A phenylalanine on a β-strand, flanked by aliphatic side chains and ringed by charged ones, is the landmark of this site on PhoE, a broad specificity phosphatase from Kribbella. Our binder is a nanobody, and every structure and outcome here is computed by a model, not measured.

Target: MPTVFLVRHGEPGFPQIDAEGWRGPARDWAPLTAKGIEQAKAAGRDLRQVGAHRIVASPMTRALQTASLIAAETHLPLSAVEIDLREWLPDSTLSWRSLSDVQALSSDFEQCEGEWPSGETRRWEPLSSVRGRARAALRRQATGHSEPFIAVCHATVIRALTGHFHTEFCGIRVLEDVS

Starting nanobody: QVQLQESGGGLVQAGGSLRLSCAASERIPDNFAMGWFRQGPGKEREFAAAIIWSGGSTYYADSVKGRFTISRDNDKNTVYLQMNSLKPDDTAVYYCAAMSRLLLRGTKPLLGPAYWGQGTQVTVSS

This is the structural model for those sequences.
Amino acid sequence: MPTVFLVRHGEPGFPQIDAEGWRGPARDWAPLTAKGIEQAKAAGRDLRQVGAHRIVASPMTRALQTASLIAAETHLPLSAVEIDLREWLPDSTLSWRSLSDVQALSSDFEQCEGEWPSGETRRWEPLSSVRGRARAALRRQATGHSEPFIAVCHATVIRALTGHFHTEFCGIRVLEDVS
Amino acid sequence: QVQLQESGGGLVQAGGSLRLSCAASERIPDNFAMGWFRQGPGKEREFAAAIIWSGGSTYYADSVKGRFTISRDNDKNTVYLQMNSLKPDDTAVYYCAAMSRLLLRGTKPLLGPAYWGQGTQVTVSS
């Protein structure tokens, strides 16, 4: 099974989106901040010497920009975009409107330890769903390959895959088994 | 291209001490670790000790913890392994290695690109 180097995207420029009053899906347009760009370049330099052969990424702008910067530093191809590497959904209806809505849904998610209580429904995506779809994406990308690869994704995706609750922007976690 | 040269191996009686050195031909990148692996007779190569070049964090296999001490001299691009209270089971070829810190995970070696020395024999007589 190939090793996967999981990378959290760099610092995103959400204040620009928030200042325009744009909400919900529009936050997916946020580019990296200047600091986020430097974080991505530094992660790319760290990843030059790990034997990875290609890069896959989440479809969200912050992840794609991070992956592009890592590709430049490593001279590796960004070979795939995997929808199933997208971040945890605080609202599966895609209709959340404010940061306070997301904070409330996130708080409930943490109080429930990431899973819907028995007999109840929630708007937020359970952690087990994030884990299942992220594993499926990594397995698809590992099929027919023995070489390590880089996967640029998000904090909750990395948590679901590895158990690490916190990963800094452009932090790197190593996953040895994608089964 | 980094070349690694070990020295300090030899024959020692049980309970004795040895100090291994490994000099790198070039400056070690800050994101690298240097360390020691060993291969005993009829055994697979196993991790012994490592030090992260930046910051100096150290890692030891359970079998050597408390008896072996790894250290570095950044100016000389050199890593040292002080081996105390040696036992016959410590008999092995000791290999210096340098690799990205991302290829170290606790005390378990990861497969991946690494620079290796040619090895130095340590023999502990009973």

Numbering runs sequentially along each chain, not by an antibody scheme. Each variant carries several nanobody swaps, in CDR3 unless noted, and is compared with the parent, the best design so far.

## Positions 103, 110 and 113

What do L103I, L110R and P113L do together?

Prediction: The modelled interaction gets much weaker. In the parent, Leu103 rests on target Val50, Pro113 on target Val50 and Gly51, and Leu110 on target Glu176. An arginine near that glutamate sounds attractive, but the variant has no reliable pose in which to check the pairing.

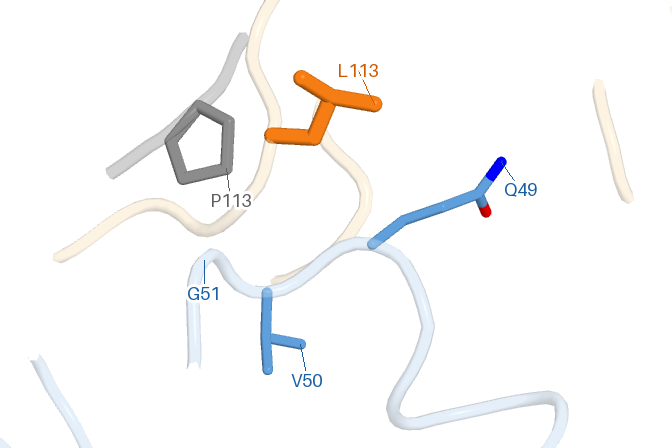
P113L overlaid on the parent's pose near Gln49, Val50 and Gly51, with the old side chain gray, the new one orange and target residues blue. In every panel, a dashed line is a polar contact in that particular model; the text counts only contacts that most of the models share.

## Positions 102, 105 and 110

How does the nanobody take L102F, R105H and L110F?

Prediction: The calculation strongly disfavors them. Leu102 sits against target Val50 and Ile172, while Arg105 hydrogen-bonds to the target's Val174 backbone and forms a salt bridge with its Glu176. Three rigid rings may fit poorly where flexible chains were, though the model cannot place the variant with confidence.

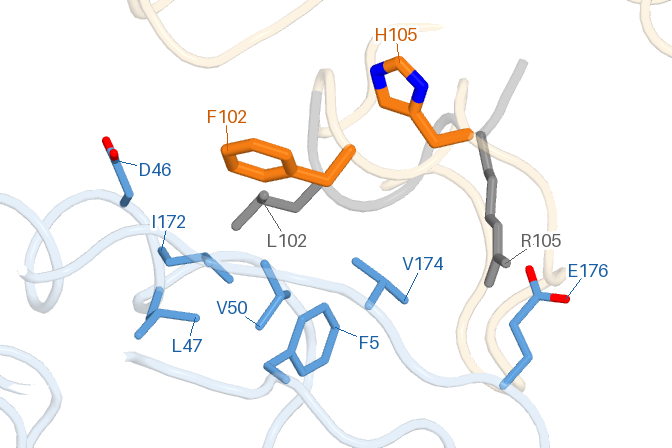
L102F and R105H overlaid on the parent's pose near Val50, Ile172, Val174 and Glu176.

## Positions 100, 102 and 103

What about S100P, L102S and L103I?

Prediction: Predicted affinity is far lower, and no dependable pose emerges. Ser100 only grazes the target, but both leucines lean on its Val50. Serine offers little hydrophobic surface, and proline restricts the backbone, so either could contribute.

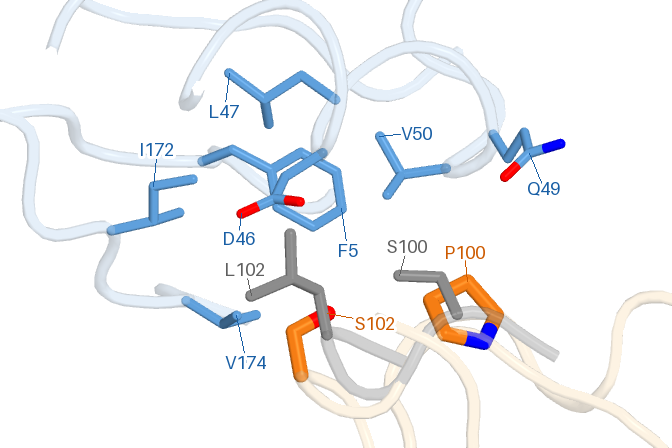
L102S and S100P overlaid on the parent's pose near Asp46, Val50 and Ile172.

## Positions 100, 106 and 112

What follows from S100N, G106S and G112R?

Prediction: The modelled interaction gets stronger. Asn100 reaches further than serine, hydrogen-bonding to the backbone of target Asp46 and Arg48 and resting on Val50. Ser106 adds a hydrogen bond to target Glu176, where glycine had no lasting contact. Arg112 finds no steady partner.

Elsewhere, the binder's Leu102 reaches target Phe5, its Thr107 backbone bonds to target Glu176, and its Arg105 loses the salt bridge. The new hydrogen bonds plausibly outweigh that loss. This variant becomes the parent.

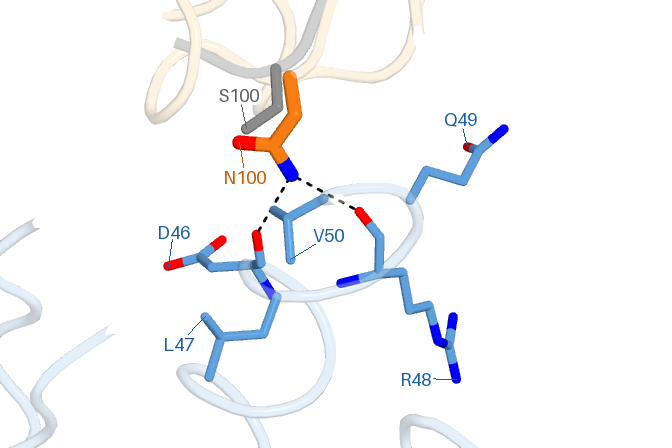
S100N beside target Asp46, Arg48 and Val50.

## Positions 109 and 113

What happens with P109L and P113L?

Prediction: This variant is predicted to bind better, and both swaps carry forward. Pro109 had no stable contact, whereas Leu109 lies across target Thr3, Phe5 and Pro148. Leu113 keeps the proline's contact with target Val50, and the binder's Arg105 settles against target Val174.

The newly covered, largely nonpolar patch is the likeliest explanation. P113L also appeared in the first variant, a reminder that a group's result is no verdict on each member.

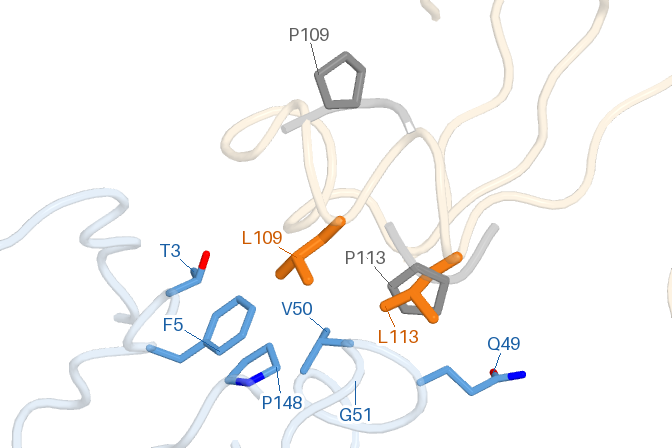
P113L and P109L with target Thr3, Phe5, Val50 and Pro148.

## Positions 31, 102 and 106

Where do N31W in CDR1, L102I and S106D lead?

Prediction: To much lower predicted affinity, with no trustworthy pose. Asn31 only brushes target Arg45 and Asp46, while Leu102 nestles among target Phe5, Val50 and Ile172. Aspartate at 106 replaces a hydrogen-bond donor to target Glu176 with a like charge, so repulsion is one suspect.

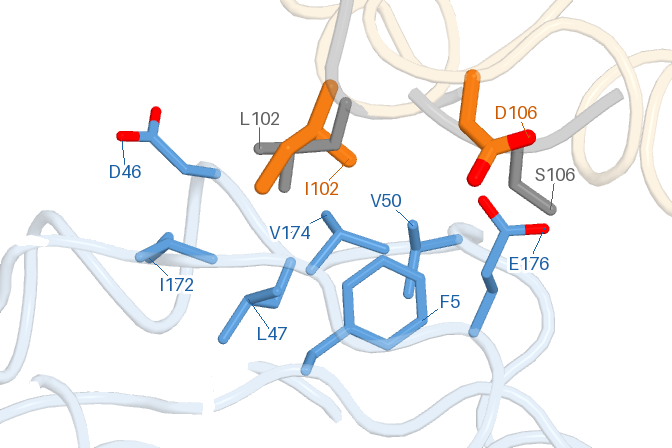
L102I and S106D near target Phe5, Ile172 and Glu176.

## Positions 106, 112 and 113

How do S106Y, R112L and L113N fare?

Prediction: The calculation disfavors them. Tyr106 lies against target Val174 and Glu176 but lacks serine's hydrogen bond. Asn113 puts a polar group on target Val50 and Gly51, and Leu112 has no lasting contact. The binder's Leu109 also leaves target Phe5, so the added bulk apparently fails to repay what is lost.

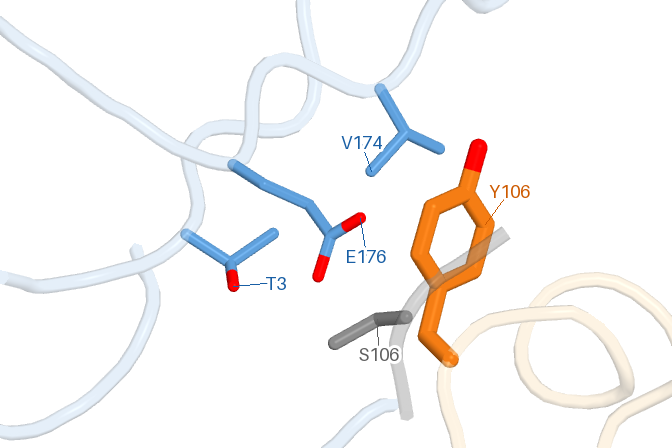
S106Y with target Thr3, Val174 and Glu176.

## Positions 103 and 107

What is the effect of L103W and T107D?

Prediction: The modelled interaction weakens sharply, leaving the pose uncertain. Tryptophan is much larger than the leucine that meets target Val50. Thr107 bonds to target Glu176 through its backbone, which aspartate could also do, but it would bring negative charge close to that acid.

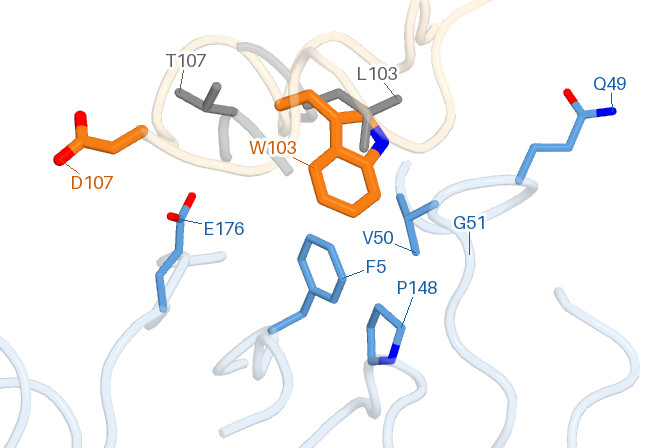
L103W and T107D near target Phe5, Val50 and Glu176.

## Positions 100, 103 and 106

And N100Y, L103W and S106Q?

Prediction: This combination is expected to bind far worse. The model offers no convincing placement. All three side chains grow, which may crowd target Val50 and disrupt the hydrogen bonds from Asn100 to the target backbone and from Ser106 to target Glu176.

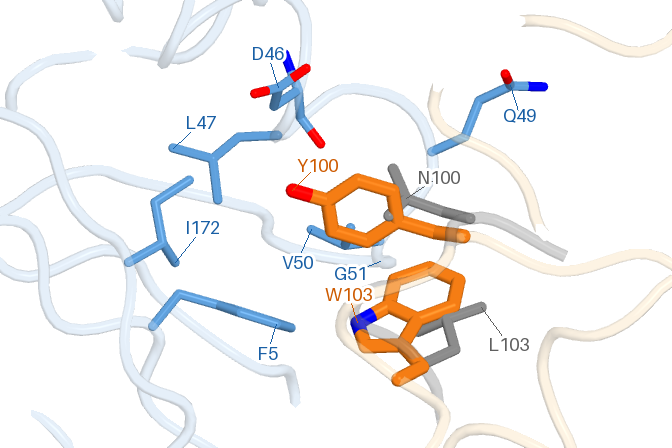
N100Y and L103W overlaid on the parent's pose near Asp46, Gln49 and Val50.

## Positions 103, 107 and 112

What comes of L103V, T107D and R112N?

Prediction: Computed affinity is much lower. The pose shifts, and the shorter Val103 no longer holds target Val50. Asp107 only skims target Glu176, without the earlier backbone bond, and Asn112 has no steady partner. The binder's Leu109 also slips off target Thr3 and Phe5, suggesting that damage can spread along the loop.

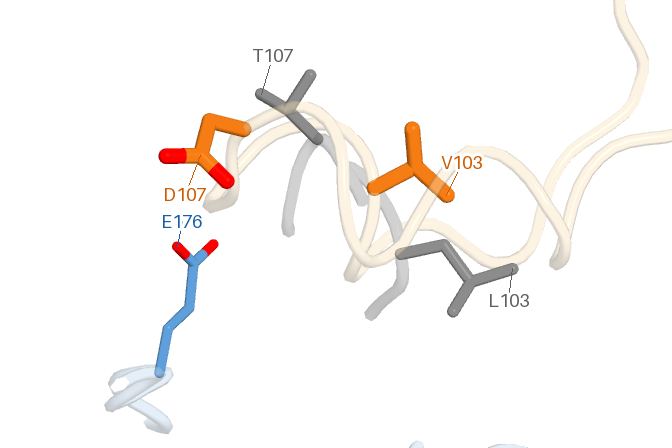
T107D and L103V with target Glu176, the old binder overlaid on the new pose.

## Positions 105, 107 and 111

What do R105Q, T107P and L111R bring?

Prediction: The calculation favors them, giving a new parent. Gln105 rests on target Val174 as arginine did. Pro107, lacking a backbone NH, gives up the hydrogen bond to target Glu176, and position 111 has no stable contact before or after.

The binder's Lys108 now lies against target Glu176, and its Asn31 against target Asp46. Proline may steady a useful loop shape, but the contacts do not clearly explain the gain.

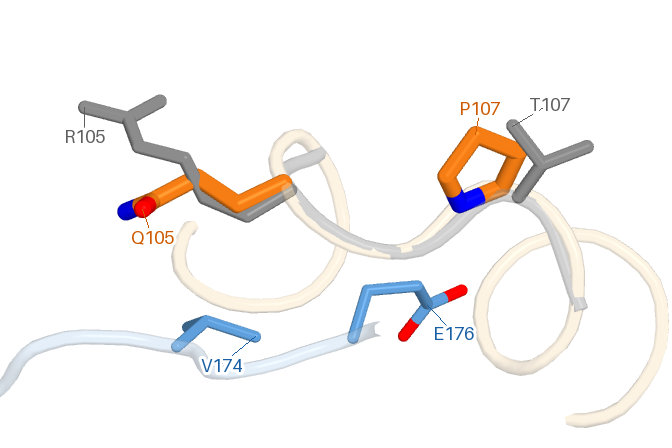
R105Q and T107P beside target Val174 and Glu176.

## Positions 103, 107 and 115

How does the parent respond to L103S, P107N and Y115H?

Prediction: The modelled interaction gets weaker. None of the new side chains keeps a steady contact, so Leu103's hold on target Val50 and Tyr115's hydrogen bond to target Gln49 both go. The binder's Leu102 leaves that valine too. Its Arg101 gains a salt bridge to target Asp46, and its Gln105 gains hydrogen bonds to the target backbone, but these apparently do not compensate.

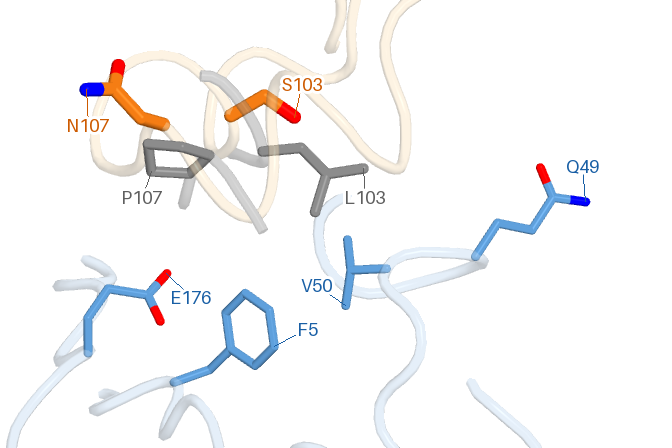
L103S and P107N near target Val50 and Glu176.

## Positions 32, 100 and 109

What happens under F32Y in CDR1, N100L and L109P?

Prediction: Predicted binding is far worse, and the pose is unresolved. Phe32 lies on target Gln49, and tyrosine adds only a hydroxyl. The other swaps look more costly: leucine cannot make Asn100's side-chain hydrogen bonds, and proline previously made no lasting contact with the target's Phe5 patch.

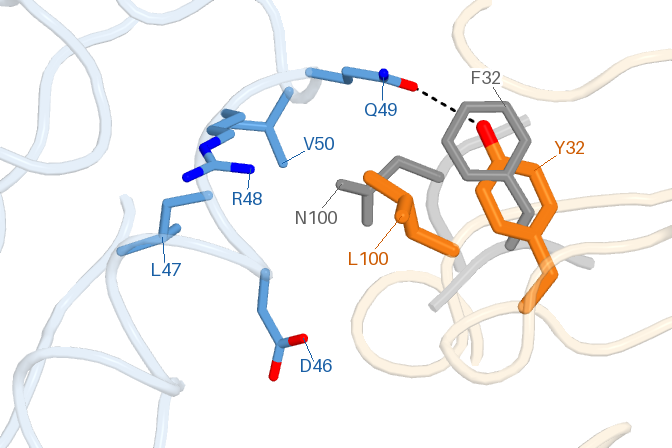
N100L and F32Y near target Asp46, Arg48 and Gln49.

## Positions 100, 103 and 106 again

What about N100V, L103I and S106D?

Prediction: The calculation heavily disfavors this set, and finds no reliable pose. Valine removes the amide facing the target backbone, isoleucine reshapes the side chain on target Val50, and aspartate sets an acid beside target Glu176. Their effects cannot be separated.

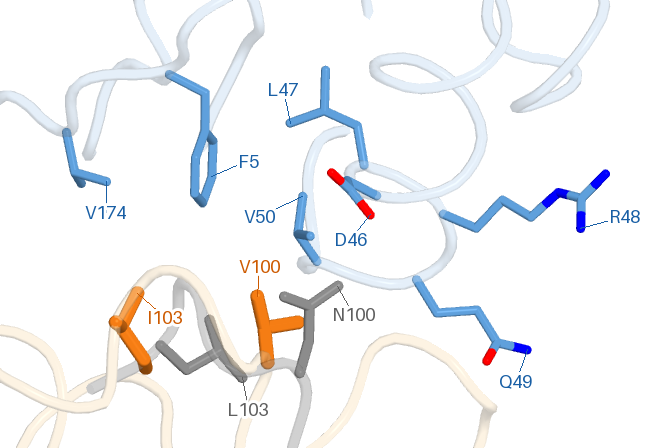
N100V and L103I near target Asp46, Arg48 and Val50.

## Positions 102 and 109

What do L102I and L109K do?

Prediction: Predicted affinity falls steeply. Ile102 keeps leucine's contacts with target Phe5, Val50 and Ile172, and adds Asp46 and Leu47. Lys109 abandons target Thr3, Phe5 and Pro148 for the Met1 backbone and Glu176. The binder's Arg112 also loses a salt bridge that the parent makes with target Glu147. Uncovering the nonpolar patch seems the likelier cause, though neither swap is tested alone.

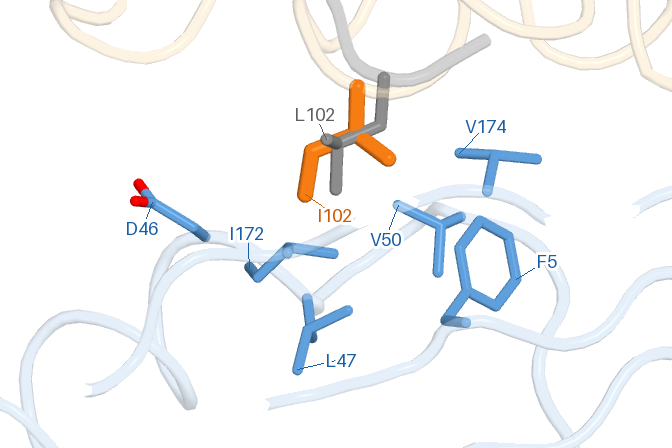
L102I among target Phe5, Leu47, Val50 and Ile172.

## What this target wants

The best design carries S100N, R105Q, G106S, T107P, P109L, L111R, G112R and P113L. It has a confidently modelled interface and is predicted to bind far better than the start.

Final nanobody: QVQLQESGGGLVQAGGSLRLSCAASERIPDNFAMGWFRQGPGKEREFAAAIIWSGGSTYYADSVKGRFTISRDNDKNTVYLQMNSLKPDDTAVYYCAAMNRLLLQSPKLLRRLAYWGQGTQVTVSS

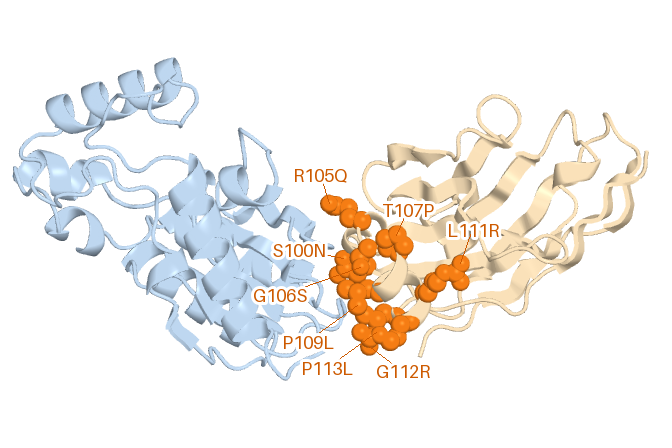
The final complex, with the target pale blue, the binder pale orange and side chains that differ from the start as orange spheres.

The predictions favor a leucine-rich CDR3 over the target's nonpolar surface. Leu102 meets target Phe5, Val50 and Ile172, Leu103 and Leu113 share that valine, and Leu109 covers target Thr3, Phe5 and Pro148.

Around this core they favor compact hydrogen-bond donors: Asn100 for the target's Asp46 and Arg48 backbone, and Ser106 for its Glu176. At the rim, the binder's Phe32 and Tyr115 meet target Gln49, and its Arg112 pairs with target Glu147.

The calculations disfavor variants that replace Leu102 or Leu103, even with isoleucine, or that give up Asn100, Ser106 or Leu109. The same goes for those with aspartate at 106 or 107, near target Glu176. Because swaps always came in groups, these are patterns across variants, not proven effects of single residues.